Antibody mutations against a HigA family antidote protein

The target is the HigA family addiction module antidote protein from Mycobacteriales.

Target sequence: MADFAPTHPGEILMTEFLEPMGITQYRIAKAIDVPARRINEIVHGKRAITADTALRLSRALGLTDMFFVNMQAHYDAEIAREKLATELGAIERIA

Starting Fv, numbered sequentially along each chain: VH: QITLKESGPTLVKPTQTLTLTCTFSGFSLSTDEFGASWIRQPPGKALEWLASIAYSDRKYNNPSLKSRLTVTKDTSKNQVVLTMTNMDPVDTATYYCARPGFLGEDGKMRAVWGQGTLVTVSS VL: DIQMTQSPSSLSTSVGDRVTITCRASQGIDKLLAWYQQKPGKAPKLLIYAASRLASGVASRFSGSGSGTDFTFTISSLQPEDVATYFCQQRSSGPRTFGQGTKLEIK

Predicted structure:
């Protein structure tokens, strides 16, 4: 169980890349050929980063292709872990 | 030039609540999103992250301090406020507010920390 | 929490020498690591973000590398003004924890 709410990948995109690099949401959206609304929803935590968008973002920002793919997967797992705490606690190891 | 300045009491008695305000200067109100973090450093010791409020108003608190911390943001005043309850002498530290890098109008990235304010907790 | 362990805790070396400081995270943080320089009585100054990217106005003798759990900060040729304490910070998860610091001195 996470002791702390996990950081949405959209927040990481905004705070660790776009803001420090001076890249606007519109500029990154144009650079990767996605609607600007998609980037806005991602940075506000209202939309998951799909594999398609993740690969485009990682390439544009000079990151390994799997950077945002893995980050979204980790976020989704942490959110699921919080929702499923009771169910997961009841599962017995069989291997 | 964007600057952050911490303000609040420098002397607090044990059990009292500390309220610190971080005020951003040189920041245009036409910039519609920002966040901030609070970090402290006891004299001669390592930096300890306390709390953050994101550009989206999402809040994060250091789990070791749990419910003692409240962080809020007032964008109309360009301020972020930290409240820390039940102060103890071990909480004596320099308290900083900070913002991740930000490009100014001159195109230079600025890592922005306030100067810090020493808060002493003693009887 | 993600624990950040810096090595060494202190280092004394000569002007012109190459300095290497390491930071290890207790779990993977991708490249979400920053390096700060702090001089006595001053707020920390960001030198490196995203593991390897120089902050604006930072001298090219500073560099960073690494991904995952193991990170390295390098000063290619130590200058007198580089005397300071250096901190790493992970920025992958909420409690954006710091390493304990490395105090750098000149012999």
């Amino acid at each position: 169980m996470a002791d702390f709410a996990p950081t949405h990948p959209g927040e990481i995109l905004m705070t660790e890349f776009l803001e420090p690099m001076g890249i606007t949401q519109y500029r990154i959206a144009k650079a990767i050929d996605v609607p600007a609304r998609r980037i806005n929803e991602i940075v506000h935590g209202k939309r998951a980063i799909t594999a398609d968008t993740a690969l485009r973002l990682s390439r544009a920002l000079g990151l390994t292709d799997m950077f945002f793919v893995n980050m979204q997967a980790h976020y989704d797992a942490e959110i699921a872990r919080e929702k499923l705490a009771t169910e997961l606690g009841a599962i017995e190891r069989i291997a | 030039q964007i600057t952050l300045k911490e303000s609040g009491p420098t002397l607090v008695k044990p059990t009292q609540t500390l309220t610190l305000t971080c005020t951003f200067s040189g920041f245009s109100l036409s910039t519609d999103e920002f966040g901030a973090s609070w970090i402290r450093q006891p004299p001669g010791k390592a930096l300890e992250w306390l709390a953050s409020i994101a550009y989206s108003d999402r809040k994060y608190n250091n789990p070791s301090l749990k419910s003692r911390l409240t962080v809020t943001k007032d964008t109309s005043k360009n301020q972020v406020v930290l409240t820390m309850t039940n102060m103890d002498p071990v909480d004596t530290a320099t308290y900083y507010c900070a913002r991740p890098g930000f490009l100014g109008e001159d195109g230079k990235m600025r890592a922005v920390w306030g100067q810090g304010t020493l808060v002493t907790v003693s009887s | 929490d993600i624990q950040m362990t810096q090595s060494p805790s202190s280092l004394s070396t000569s002007v012109g020498d190459r300095v290497t400081i390491t930071c290890r995270a207790s779990q993977g943080i991708d490249k979400l690591l920053a390096w700060y320089q702090q001089k006595p009585g001053k707020a920390p100054k960001l030198l490196i973000y995203a593991a390897s990217r120089l902050a604006s106005g930072v001298a090219s003798r500073f560099s960073g590398s690494g991904s995952g759990t193991d990170f390295t900060f390098t000063i290619s040729s130590l200058q007198p003004e580089d005397v300071a304490t250096y901190f790493c910070q992970q920025r992958s998860s909420g409690p954006r924890t710091f390493g304990q610091g490395t105090k750098l001195e000149i012999k």

All structures and binding effects here are a prediction model's estimates, presumably sensible but never measured.

1. The first mutant combines heavy S56N in CDR-H2 with light P95A in CDR-L3. Neither old residue has assignable contacts, since the starting Fv cannot be placed reliably. Predicted binding is greatly improved, and this becomes the running best. Heavy N56 only grazes target E11, and light A95 grazes target F4. Such faint contacts do not explain the gain, and neither mutation can be credited alone.

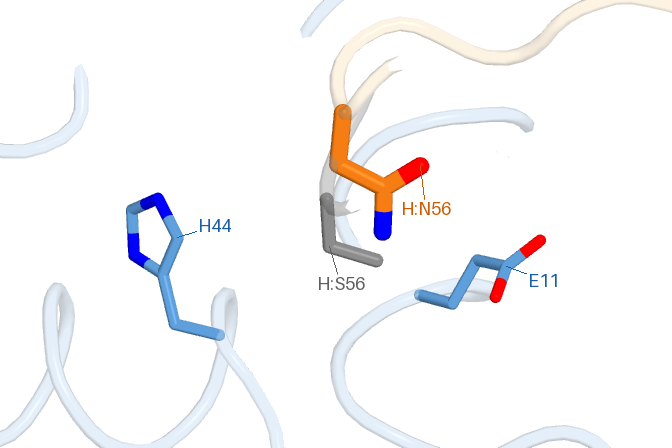
Heavy S56N near target E11 and H44, with the old side chain gray, the new one orange and target residues blue. These views use one predicted model apiece and draw its polar contacts as dashes; some don't hold up in repeat predictions, and the text doesn't count them.

2. Heavy N56P is paired with light R96L in CDR-L3. The asparagine grazes target E11, and the arginine forms a salt bridge with target E16. The mutant is far inferior by the score and has no reliable pose. Losing the charge pair could be responsible, as could proline's constraint on the backbone.

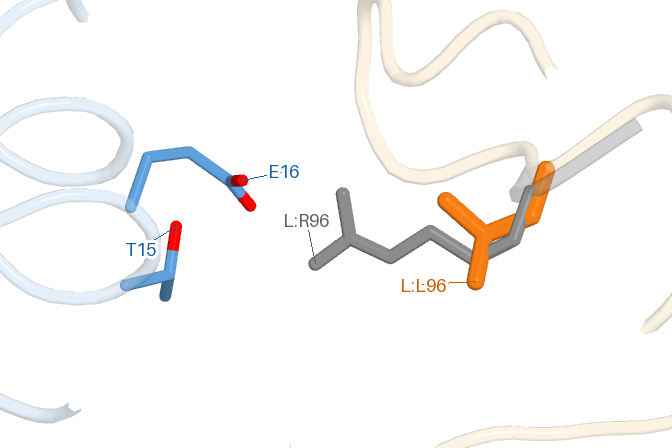
Light R96L overlaid on the earlier pose, beside target T15 and E16.

3. Heavy A54T changes a CDR-H2 residue in marginal contact with target E11. The predicted effect is positive, so the mutation is kept. Threonine's own contact stays marginal, but heavy Y60 now rests against target E11, while light L32 leaves target M71. The benefit is probably indirect.

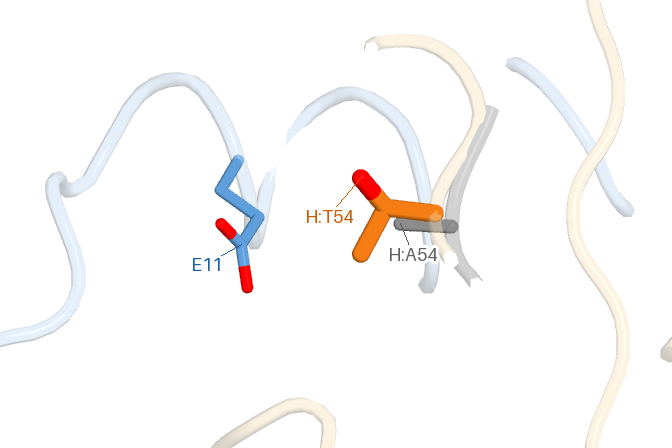
Heavy A54T beside target E11.

4. Heavy F102Y adds a hydroxyl to a CDR-H3 ring that brushes target P20. Predicted binding is essentially unchanged, and the running best stands. The tyrosine hydrogen-bonds to target P20 backbone to backbone, an interaction that makes no use of the hydroxyl.

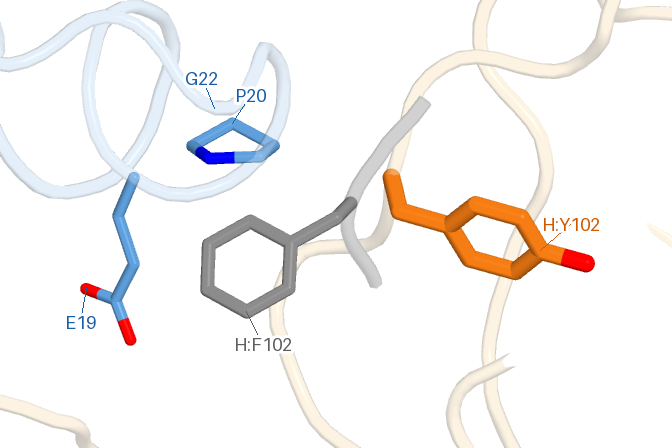
Heavy F102Y with target E19, P20 and G22.

5. Light R91L replaces a CDR-L3 arginine that lies against target E16 and forms a salt bridge with it. The predicted effect is strongly negative. No dependable pose remains, plausibly because leucine offers the carboxylate neither a countercharge nor a hydrogen bond.

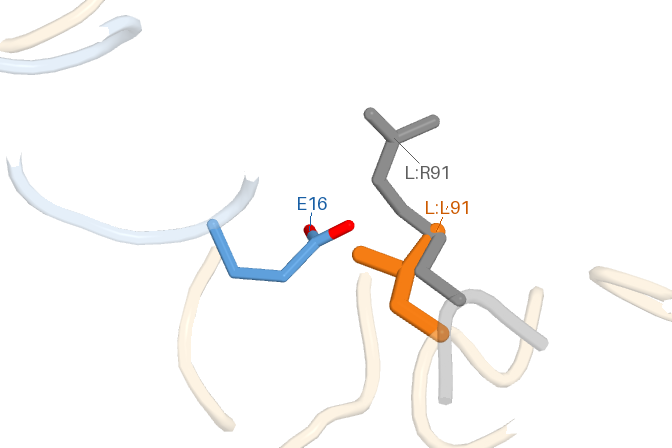
Light R91L beside target E16.

6. Heavy N56D swaps an amide for an acid where the running best lightly touches target V43 and H44. Predicted binding is sharply reduced, and the complex can no longer be modelled with confidence. The shapes are similar, so charge is the likely cause, perhaps through repulsion from nearby target E11.

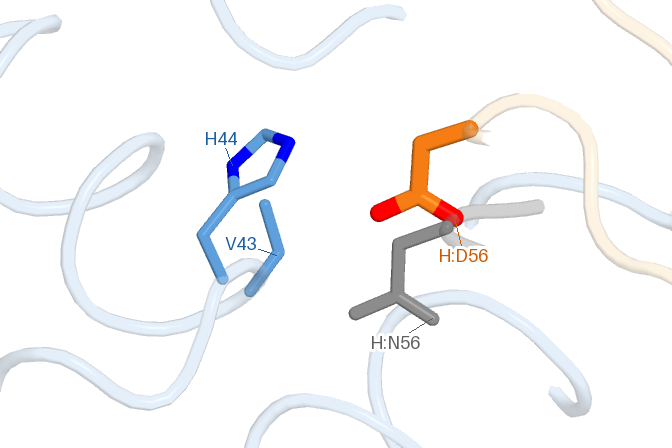
Heavy N56D overlaid on the earlier pose, with target V43 and H44.

7. Light R91Y puts an aromatic ring in place of the arginine paired with target E16. By the score it is far inferior to the running best. The pose is again uncertain, suggesting that a bulky neutral side chain cannot stand in for the charge, even with a hydroxyl.

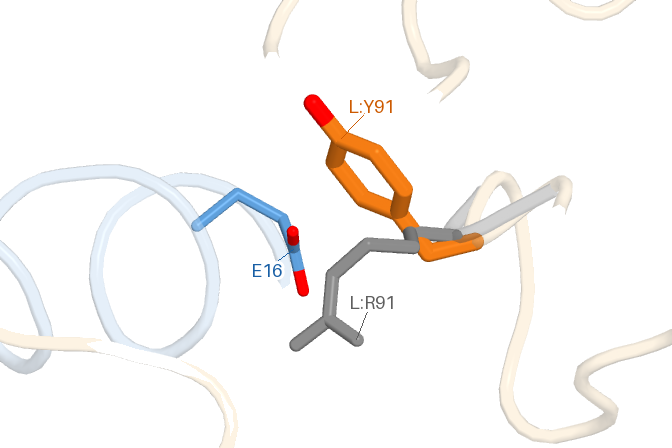
Light R91Y overlaid on the earlier pose, beside target E16.

8. Light R91S gives that same partner of target E16 a small polar side chain. Predicted binding is reduced. Serine hydrogen-bonds to target E16, and heavy Y60 gains a hydrogen bond to target T7. A compact polar group seems able to preserve a pose without matching the salt bridge.

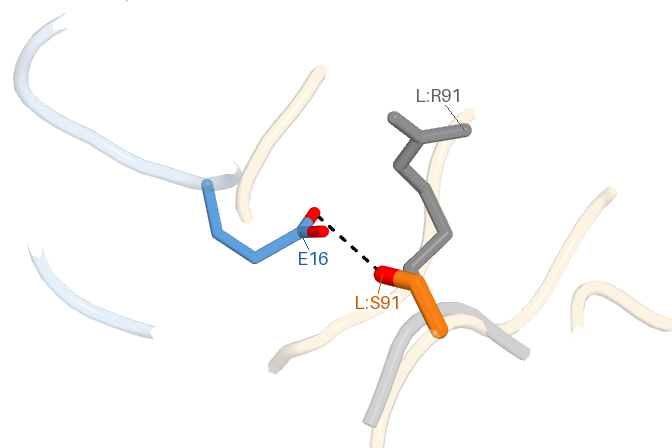
Light R91S beside target E16.

9. Heavy R99F alters a CDR-H3 arginine that just reaches target E19. The predicted effect is about neutral, and the mutation is not kept. Phenylalanine sits against target E19, and light L32 regains target M71. This arginine has no salt bridge to lose, which may be why it is replaceable.

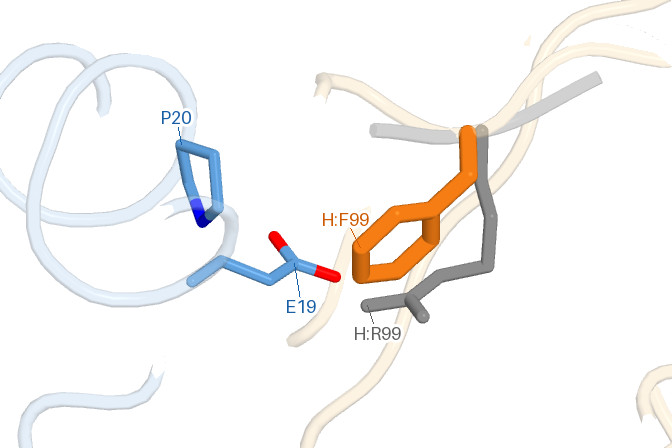
Heavy R99F with target E19 and P20.

10. Heavy R58M removes a CDR-H2 arginine that rests on target A5, hydrogen-bonds to the backbone of A5 and P6, and forms a salt bridge with E11. The mutant is inferior by the score. The pose shifts, putting methionine against target M14, V43 and H44. Heavy T54 and Y55 pick up target E19, but heavy Y55 leaves target E11 and T15, and heavy W49 leaves target F4. The arginine's directional bonds probably help set the antibody's position.

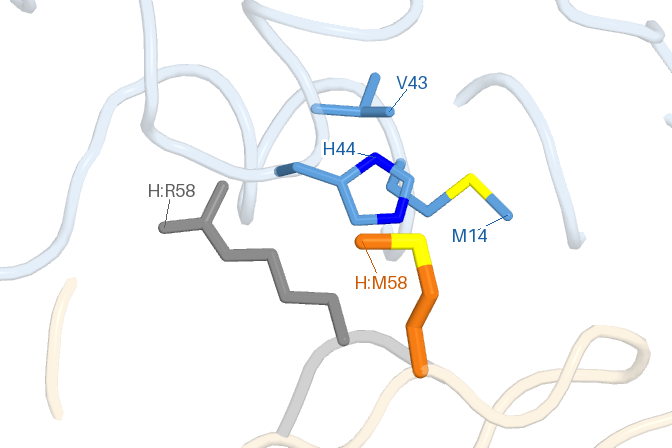
Heavy R58M with target M14, V43 and H44, the old binder overlaid on the new pose.

11. Light K31I replaces a CDR-L1 lysine that skims target F67. Predicted binding is greatly improved, making this the running best. Isoleucine nestles against target F17 and F67, whose rings likely suit a branched hydrocarbon better than a flexible cation. Light D30 also meets target F67, heavy N56 meets target H44, and heavy M109 meets target G22. The gain comes despite losing the heavy R58 salt bridge to target E11, the heavy G35 backbone hydrogen bond to target E19, and the heavy W49 contact with target F4.

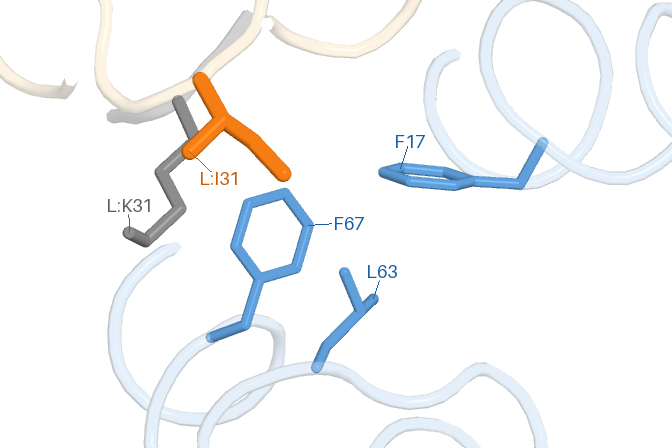
Light K31I with target F17, L63 and F67.

12. Light L32Q changes the neighboring leucine, which lies against target I12, E16 and F17. The predicted effect is strongly negative. Glutamine contacts target F67 instead, and light I31 loses target F17. Heavy chain contacts also rearrange, and a new salt bridge from heavy R99 to target E19 does not compensate. A polar amide probably fits this largely hydrophobic patch poorly.

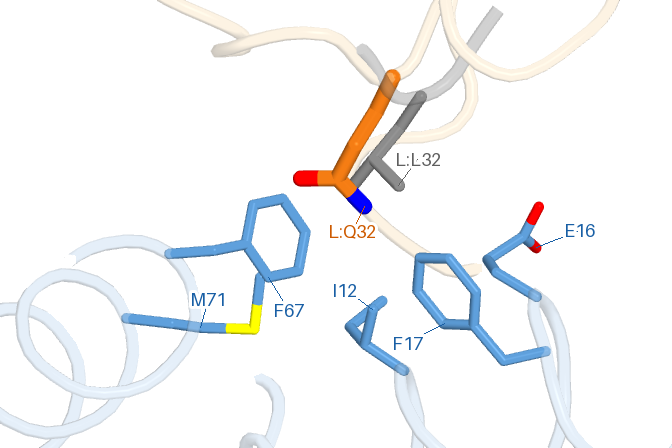
Light L32Q among target I12, E16, F17, F67 and M71.

13. Heavy E33Q neutralizes a CDR-H1 glutamate that touches and hydrogen-bonds to target H44. The mutant is roughly level by the score, so the running best stays. Glutamine only brushes target E19 and H44, suggesting that the original hydrogen bond contributes little overall.

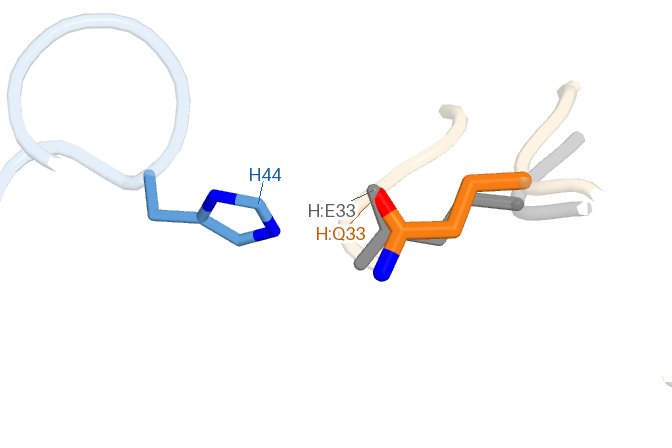
Heavy E33Q beside target H44.

14. Light R91N substitutes a short amide for the arginine bridging to target E16. Predicted binding is reduced. Asparagine still contacts E16, but without a salt bridge, and light Y49 loses target P20. Like serine, it appears to be only a partial substitute for a positive charge.

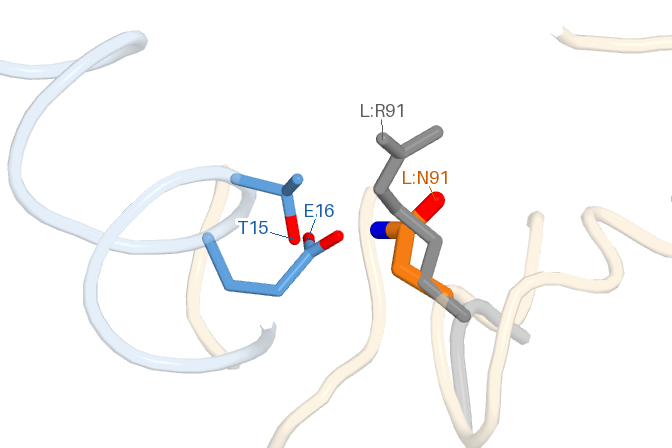
Light R91N with target T15 and E16.

15. Heavy Y55W enlarges a CDR-H2 tyrosine that contacts target E11, M14, T15 and V43 and hydrogen-bonds to the V43 backbone. The predicted effect is negative. Tryptophan lies on target M14, V43 and H44 without that bond. Heavy E33 loses its hydrogen bond to target H44, and heavy N56 and R58 lose packing. The larger ring may crowd its neighbors.

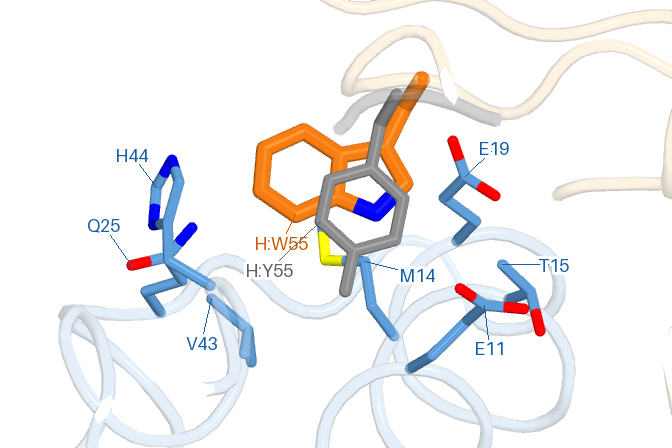
Heavy Y55W with target residues including E11, M14, T15, V43 and H44.

16. Heavy Y55W now comes with light R53L in CDR-L2. The tyrosine has the contacts just described, while the arginine rests on target M21 and hydrogen-bonds to the backbone of L61 and G62. This mutant is far inferior by the score. Tryptophan again meets target M14, V43 and H44, and leucine finds no consistent partner. Since tryptophan alone costs less, losing the arginine's contacts probably adds to the damage.

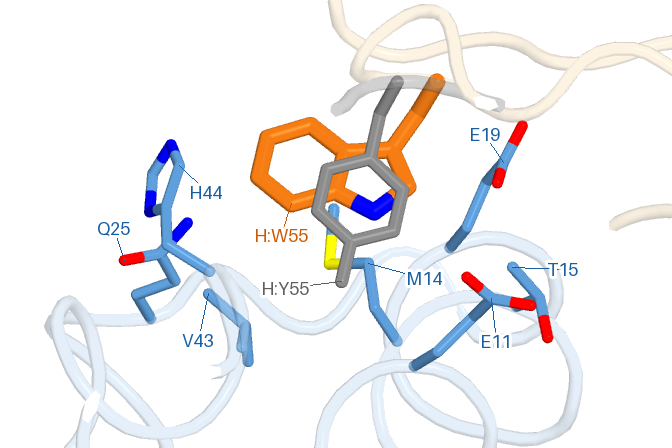
Heavy Y55W in the double mutant, with target residues including M14, V43 and H44.

17. Heavy M109L in CDR-H3 is combined with light R96W. The methionine spans target E19, M21 and G22, and the arginine forms a salt bridge with target E16. Predicted binding is reduced. Leucine contacts target P20 and M21, while tryptophan makes no lasting contact. The missing salt bridge is a plausible cause, but the two mutations cannot be separated.

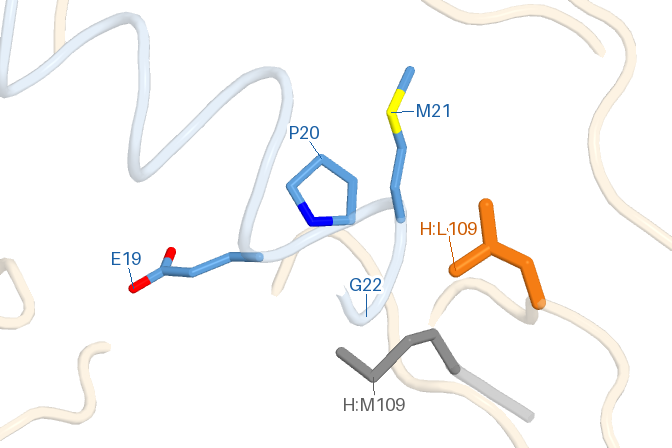
Heavy M109L with target E19, P20, M21 and G22.

The best design overall is mutant 11, which carries heavy A54T and S56N with light K31I and P95A. It is far superior to the start by the score and has a confidently predicted interface.

Final sequence: VH: QITLKESGPTLVKPTQTLTLTCTFSGFSLSTDEFGASWIRQPPGKALEWLASITYNDRKYNNPSLKSRLTVTKDTSKNQVVLTMTNMDPVDTATYYCARPGFLGEDGKMRAVWGQGTLVTVSS VL: DIQMTQSPSSLSTSVGDRVTITCRASQGIDILLAWYQQKPGKAPKLLIYAASRLASGVASRFSGSGSGTDFTFTISSLQPEDVATYFCQQRSSGARTFGQGTKLEIK

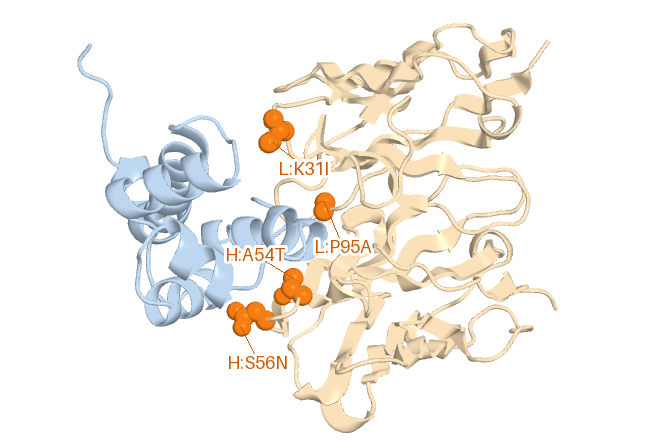
The final complex, with the target pale blue, the binder pale orange and side chains that differ from the start as orange spheres.

On the light chain, the predictions favor hydrophobic side chains at 31 and 32, covering target I12, F17 and F67, and arginine at 91 for target E16. They also seem to favor light R96 for that same glutamate and light R53 for the backbone of target L61 and G62, though this evidence comes from double mutants.

On the heavy chain, they favor tyrosine at 55 against target M14 and V43, arginine at 58 for the backbone of target A5 and P6, threonine at 54, and neutral asparagine at 56 near target H44. Heavy 33, 99 and 102 each tolerate the one substitution tried. The changes to avoid, as modelled, are an acid at heavy 56, tryptophan at heavy 55, methionine at heavy 58, a polar amide at light 32, and a neutral residue at light 91, especially a bulky one.